The starting design was a 63-residue minibinder directed at an N-acetyltransferase domain-containing protein from Bacilli. All structures and binding outcomes described here came from computational prediction, and none was measured.

Target sequence: MLNFLYEGCIVGTIEYGPASDLINSCTHGKYKNLYEIGTVFVRPDYQGQGIGNLLLNAMIQELQCKGIKEFCMDSGYSNAQKIWRKRFGEPEYFLENYWAEGQHHLIWKIKI

Starting binder sequence: GILLLDKDDKSPPRIHAINDRKELKKVLKDMFPDKLAGFSDDDEEDDEIFFQYVKINGNFFFI

Backbone model:
Amino acid sequence: MLNFLYEGCIVGTIEYGPASDLINSCTHGKYKNLYEIGTVFVRPDYQGQGIGNLLLNAMIQELQCKGIKEFCMDSGYSNAQKIWRKRFGEPEYFLENYWAEGQHHLIWKIKI
Amino acid sequence: GILLLDKDDKSPPRIHAINDRKELKKVLKDMFPDKLAGFSDDDEEDDEIFFQYVKINGNFFFI
């Protein structure tokens, strides 16, 4: 049950924290000292309206205020991969068929 | 740190900052009720939230 303190409904999420065990495993520890931005989800009825990028902009601004100069991000989901390629360019890591045939895992390092 | 976008037809959208992953888990279950139907509110140790997927009882599910 959701907390009733919200004015409307929550339509999007985003999170930052230390680079995940998944990223550290896939990068062999190269990103161990980076923060990760992730948990970027948008309610299905609200997708395609730029909400993910709105939240990402807000999160980047918060990291910049904290003096953080770079972060990492990953995705195993093809739709998110298209969005992040468009915004950030090619990933540093392309893990072919990591999850299944045709389901790759992509990892970016992004300077802000 | 976690940001949530709170949207109401009558008000400008608001961004909430929270620290509570239990609250994030509840929000995600509300956002994706069918895909996260097995997502336990009470079993934190078996449930992990990763970028673009969740782990429930040792299994990964993409959202």

The binder's first strand lay alongside the target strand running from C9 to Y16, joined to it by backbone hydrogen bonds. Its first helix covered target T13, F41 and R43, while its second helix and tail reached target L22 and W99. Each variant was built on, and compared with, the baseline, meaning the best design up to that point.

## Variant 1: L3I+R21Y+Q52V

Binder L3, in the first strand, hydrogen-bonded to the backbone of target I14 and rested against I14, A58 and M59. In the binder's helices, R21 formed a salt bridge with target E15, and Q52 grazed target V40, F41, S75 and A80. Predicted affinity fell far below the baseline. No reliable binding arrangement emerged, and this variant alone could not show which substitution was responsible.

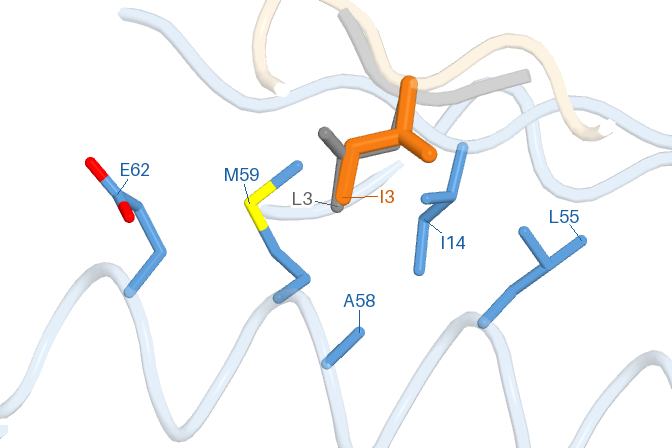
L3I near target I14, A58 and M59, with the old side chain in gray, the new one in orange and target residues in blue. These views use one predicted model apiece and draw its polar contacts as dashes; the text counts only contacts that most of the models share.

## Variant 2: L4W

Binder L4, also in the first strand, nestled against target Y6, I10 and T13. L4W rendered the binder far less potent in prediction. The model could not place it with confidence, perhaps because an indole ring is too bulky for the space leucine filled.

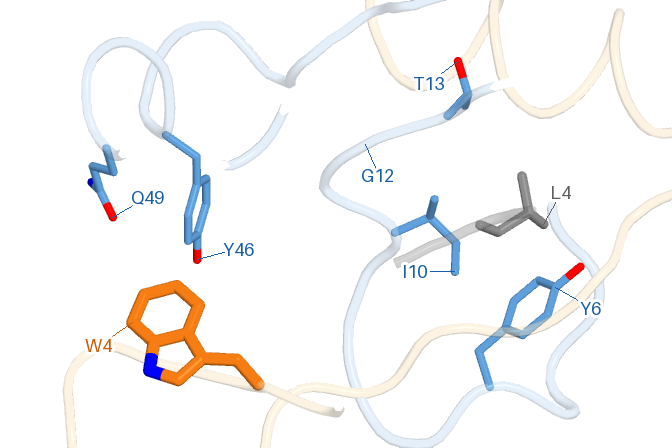
L4W, overlaid on the earlier design's pose, with target Y6, I10 and T13.

## Variant 3: R21Y

This variant changed only binder R21, the salt-bridge partner of target E15. Following R21Y, the binder was expected to bind far less tightly, and no convincing complex formed. Tyrosine cannot supply the positive charge that glutamate attracts, which probably mattered. This substitution could by itself account for variant 1.

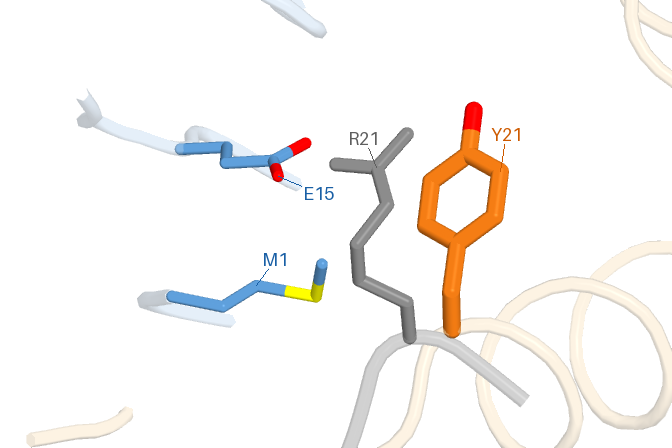
R21Y beside target M1 and E15.

## Variant 4: D6E+K7L+M31I

Binder D6 hydrogen-bonded to the backbone of target E7 and G8 and touched Y6, E7 and I10. Binder K7 paired with the backbone of target C9 and lay against V11 and Y46, while binder M31, in the first helix, spanned target T13, F41, V42 and R43. Predicted affinity stayed about level, and the baseline was kept.

In a shifted pose, binder E6 preserved the hydrogen bonds and L7 reproduced the lysine's contacts, suggesting that position 7 did not need a charge. Binder I31 reached only target R43, and the salt bridge from binder D30 to that residue disappeared. Gains and losses may have cancelled.

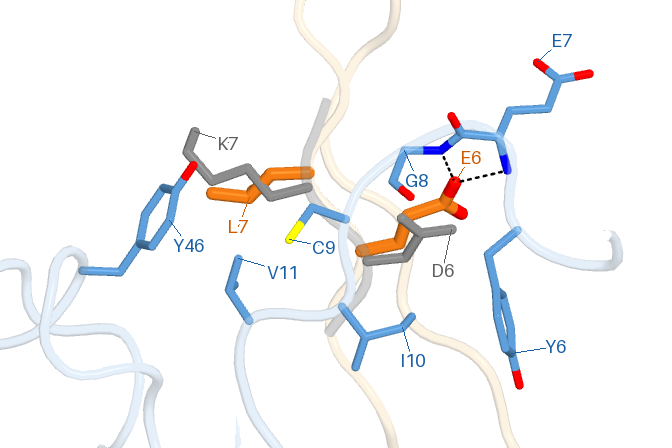
D6E and K7L along target Y6 to V11 and Y46.

## Variant 5: M31G

Here binder M31, which bridged target T13 and the F41–R43 loop, was replaced alone. Computed affinity dropped sharply from the baseline, leaving the binder without a credible placement. Glycine removes the side chain and tends to destabilize helices, two costs that isoleucine would largely have avoided.

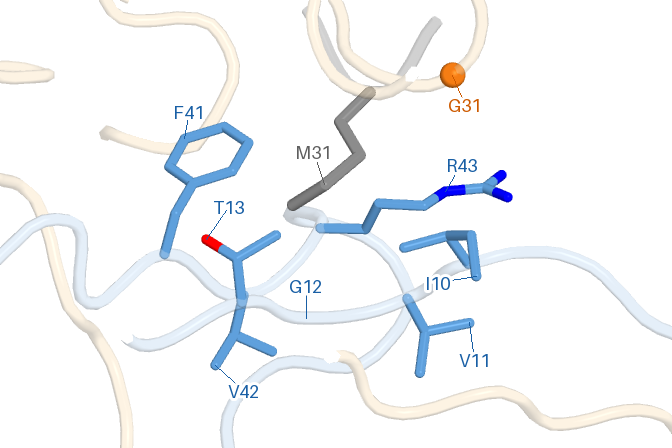
M31G with target T13, F41, V42 and R43.

## Variant 6: K26R

Binder K26, in the first helix, only brushed target L2. K26R made the binder more potent in prediction and became the new baseline.

The arginine was just as peripheral, but the pose moved. In the binder's second helix, K55 gained a salt bridge with target E36 and I56 met target W99, while F51 and Y53 left target G38 and L22. Binder F62 also left target G76. The benefit may have come from this reseating, since the local contacts did not explain it.

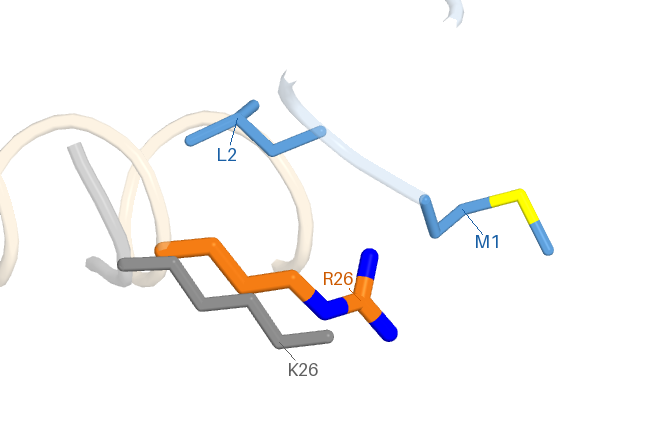
K26R near target M1 and L2.

## Variant 7: L3A+N59Q+F61L

Binder L3 sat against target I14, A58 and M59. In the binder's tail, N59 skimmed target Y77 and A80, and F61 had no consistent partner. After these substitutions, predicted binding was much weaker, with no dependable pose. Alanine would leave much of the leucine's hydrophobic site empty, a plausible cause, although the tail substitutions could also have contributed.

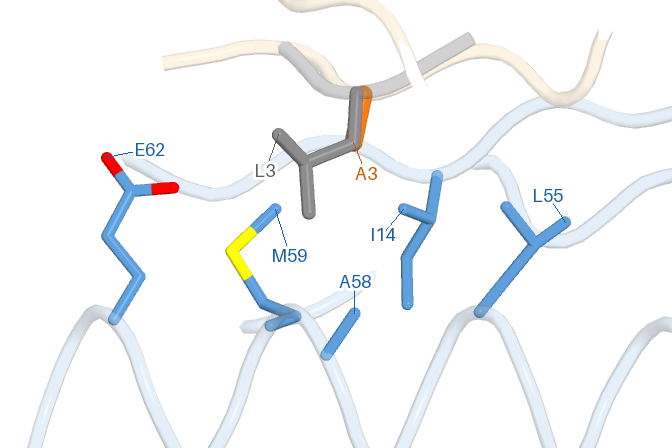
L3A facing target I14, A58 and M59.

## Variant 8: L3F+V27Y+F60L

Binder L3 was exchanged again, together with helical V27, which touched target L2 and I10, and tail residue F60, which touched target Y77. Modelled affinity was greatly diminished relative to the baseline, and the binder's position was unresolved. Either new aromatic ring might have crowded the interface, but neither was tested separately.

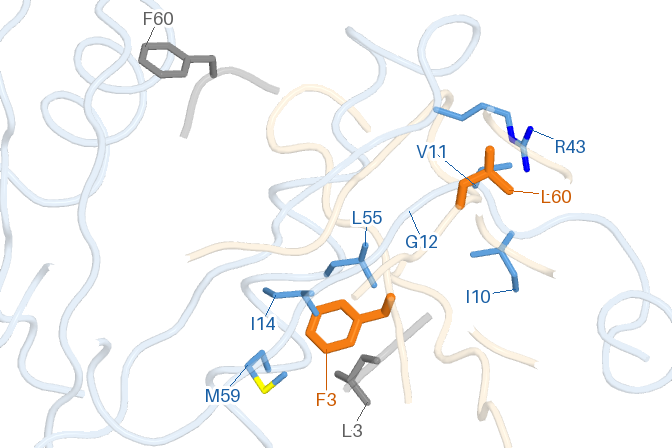
L3F and F60L, overlaid on the earlier design's pose, with target residues including I14, R43, L55 and M59.

## Variant 9: I2K

Binder I2, near the start of the first strand, leaned on target E15. I2K left the binder far less potent by prediction, without a trustworthy pose. Although lysine might have paired with the glutamate, the site seemed to favor isoleucine's nonpolar bulk and strand-forming tendency.

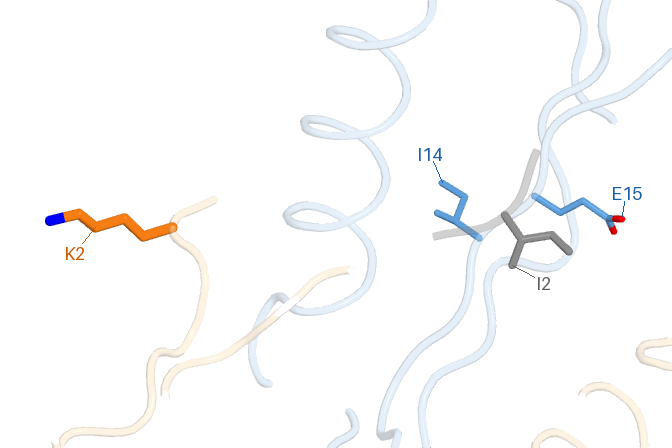
I2K, overlaid on the earlier design's pose, with target I14 and E15.

## Variant 10: L5M+M31A+F62I

Binder L5 hydrogen-bonded to the backbone of target V11 and G12 and fitted against V11, I51 and L55. Binder M31 covered target I10, T13 and F41–R43, whereas binder F62 scarcely reached target I83. With these substitutions, the binder was expected to bind much less tightly, and no clear complex was found. Truncating M31 was a likely contributor, given the glycine result, but its effect could not be separated from the others.

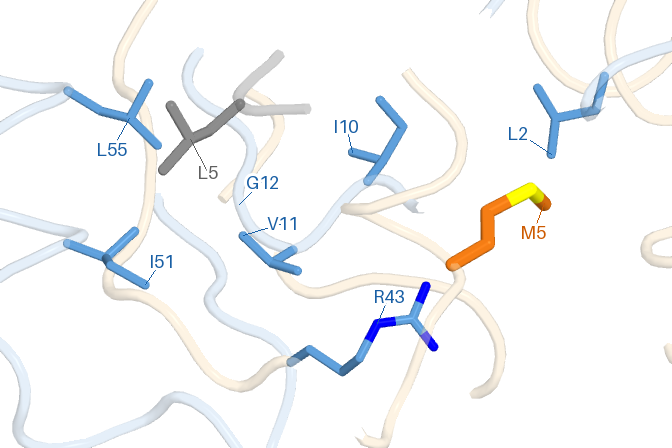
L5M, overlaid on the earlier design's pose, with target V11, G12, I51 and L55.

## Variant 11: G58V

Binder G58, in the tail, made only glancing contact with target F41. Predicted affinity was essentially retained, and the baseline stood. The valine settled against target F41, and the binder's tail gained backbone hydrogen bonds to target Y77 and Q47, while binder M31 lost target T13. Extra tail contacts evidently did not guarantee a net benefit.

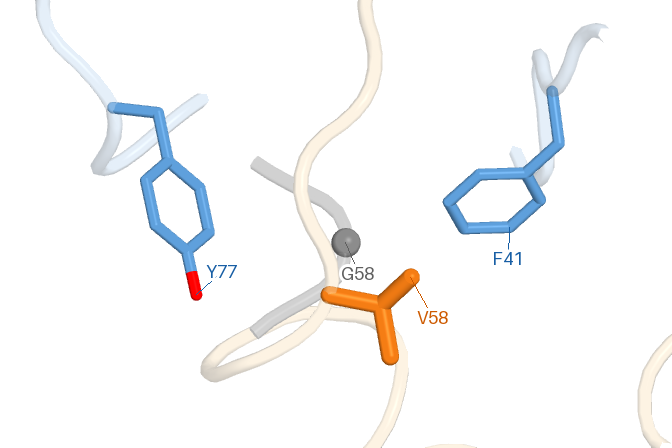
G58V with target F41 and Y77, the old binder overlaid on the new pose.

## Variant 12: L28V

Binder L28, in the first helix, touched target T13 and F41. L28V left the binder about equally potent in the model and was not carried forward. Valine kept target F41 but not T13, and binder V27 and M31 lost target L2 and T13, respectively. A smaller hydrophobic residue apparently sufficed.

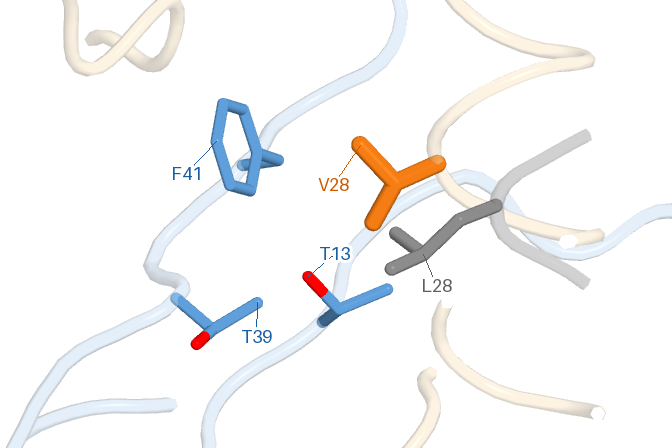
L28V with target T13, T39 and F41.

## Variant 13: I2V

Binder I2, lying against target E15, was shortened by one carbon. Following I2V, the binder was predicted to bind far less tightly. Valine touched target M1 instead, the pose shifted, and the salt bridge between binder K55 and target E36 was lost. As valine also favors strands, this result and I2K together suggested that isoleucine's particular size and shape mattered.

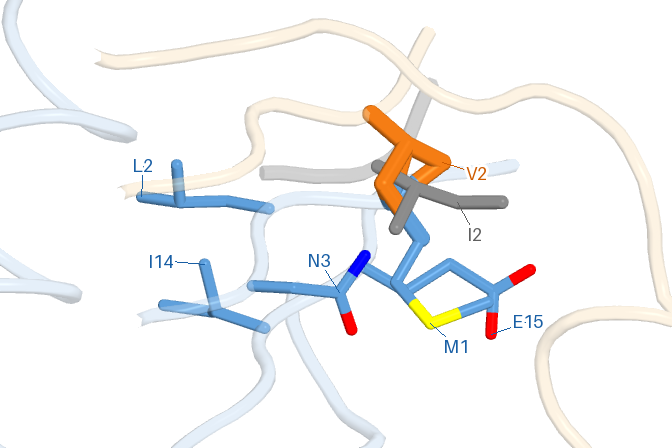
I2V with target M1, I14 and E15.

## Variant 14: D6E+K7M+F62N

Binder D6 touched target Y6, E7, G8 and I10 and hydrogen-bonded to the E7–G8 backbone. Binder K7 paired with target C9 and rested on V11 and Y46, and binder F62 grazed target I83. Predicted affinity improved, making this variant the baseline.

Binder E6 kept the hydrogen bonds, M7 kept the lysine's contacts, and N62 lay loosely near target V42 and Q47. Binder N59 gained target Y77, while binder L4 and R14 lost target Y6 and E7, respectively. Uncharged methionine may suit the valine and tyrosine surface, but the similar D6E+K7L pair had brought no gain alongside M31I, and no single substitution could be credited.

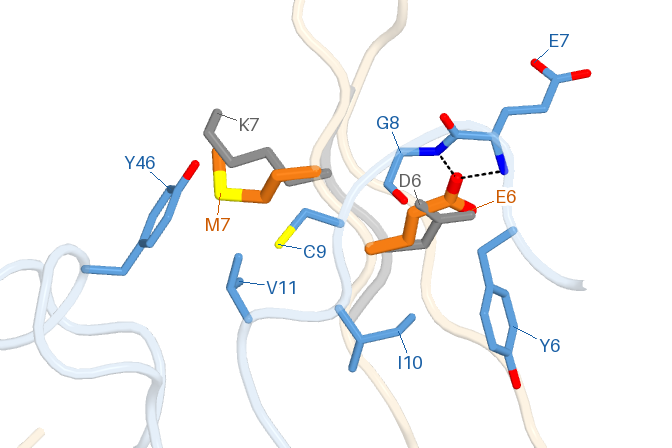
D6E and K7M with target E7, G8, C9, V11 and Y46.

## Variant 15: D8K+K55R+N62G

Binder D8, just beyond the first strand, touched target G8 and sat near the like-charged E7. Binder K55 contacted target L22 and formed salt bridges with E36 and D74, and binder N62 brushed target V42 and Q47. The substitutions left predicted potency about the same and were not adopted.

Binder K8 formed a salt bridge with target E7, R55 kept the lysine's partners and added a hydrogen bond to target S20, and G62 remained marginal. Better charge pairing brought no evident gain, possibly because water competes for such surface interactions.

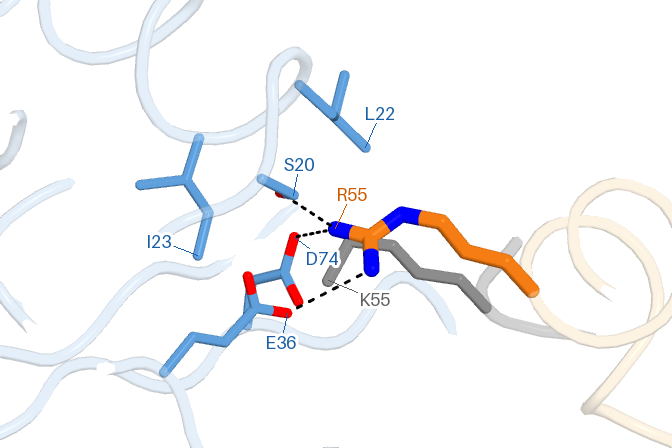
K55R with target S20, L22, E36 and D74.

## Variant 16: L4D

Binder L4 now rested on target I10 and T13. Following L4D, computed binding was far weaker and no pose was well supported. Aspartate is a poor strand former and would put a charge against a largely nonpolar surface. Together with L4W, this pointed to a site suited to a medium-sized hydrophobic residue.

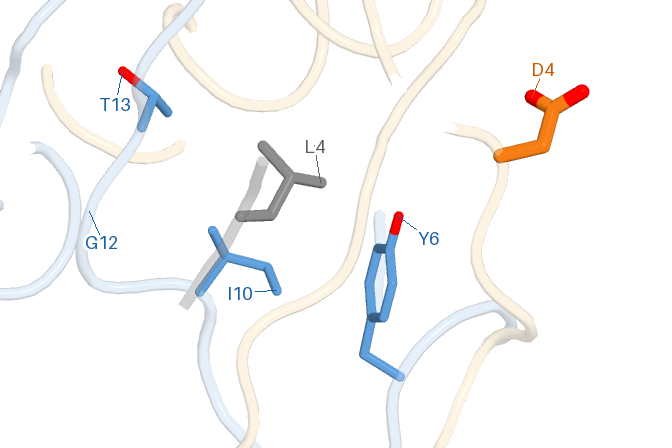
L4D, overlaid on the earlier design's pose, with target Y6, I10 and T13.

## Variant 17: N62G

Binder N62, in slight contact with target V42 and Q47, was replaced alone. Predicted affinity was roughly unchanged, so the baseline remained. Glycine still skimmed target V42, and binder M31 gained target G12. The asparagine side chain therefore seemed to contribute little.

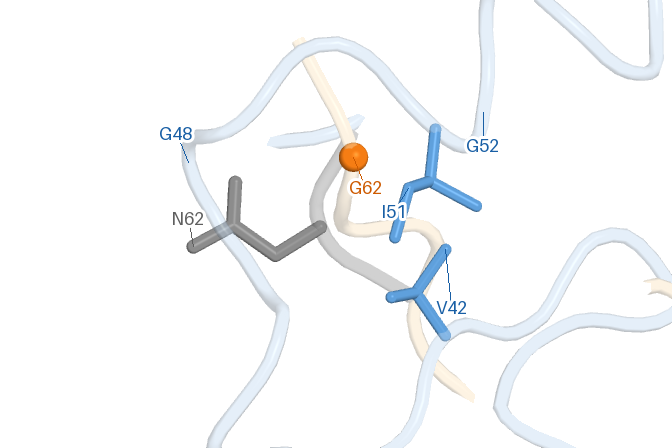
N62G with target V42, G48, I51 and G52, the old binder overlaid on the new pose.

## Variant 18: V27A

Binder V27, in the first helix, touched target L2 and I10. V27A left the binder about as potent as the baseline in prediction and was not kept. Alanine held target I10 but lost L2, while binder E6 and M31 picked up target Y6 and G12, respectively. Those contacts, or alanine's preference for helices, may have offset the loss.

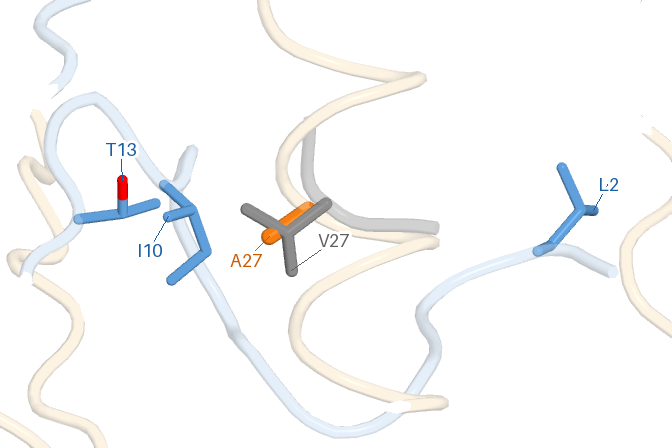
V27A with target L2, I10 and T13.

## The resulting design and the target's preferences

The best design was variant 14, which carried D6E+K7M+K26R+F62N. Its interface was modelled with confidence, and it was predicted to bind far better than the starting design.

Final binder sequence: GILLLEMDDKSPPRIHAINDRKELKRVLKDMFPDKLAGFSDDDEEDDEIFFQYVKINGNFFNI

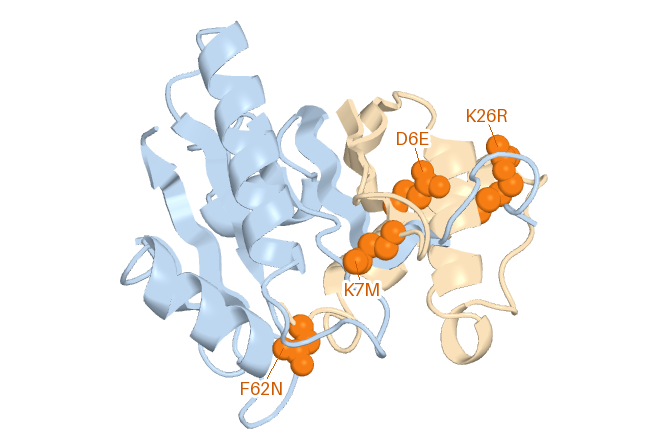
The final complex, with the target in pale blue, the binder in pale orange and side chains that differ from the start as orange spheres.

The predictions favored a binder strand paired with target C9–Y16 and lined with well-fitted aliphatic side chains. Single substitutions supported isoleucine at binder position 2, against target E15, and leucine at position 4, against target I10 and T13. Binder L3 and L5, facing target A58, M59, I51 and L55, also appeared worth keeping, although they were changed only in combinations. Binder position 6 accepted either acidic residue beside the target E7–G8 backbone, and position 7 accepted lysine, leucine or methionine against target V11 and Y46.

In the binder's helices, the predictions favored arginine at position 21 opposite target E15, a substantial hydrophobic side chain at 31 over target F41–R43, and arginine over lysine at 26. A positive residue at 55 complemented target E36 and D74, though its necessity was untested. Binder positions 27, 28 and 62 tolerated smaller residues, and 58 tolerated valine. The substitutions to avoid, on these predictions, were a charged or shorter residue at 2, a bulky or acidic one at 4, tyrosine at 21 and removal of the side chain at 31.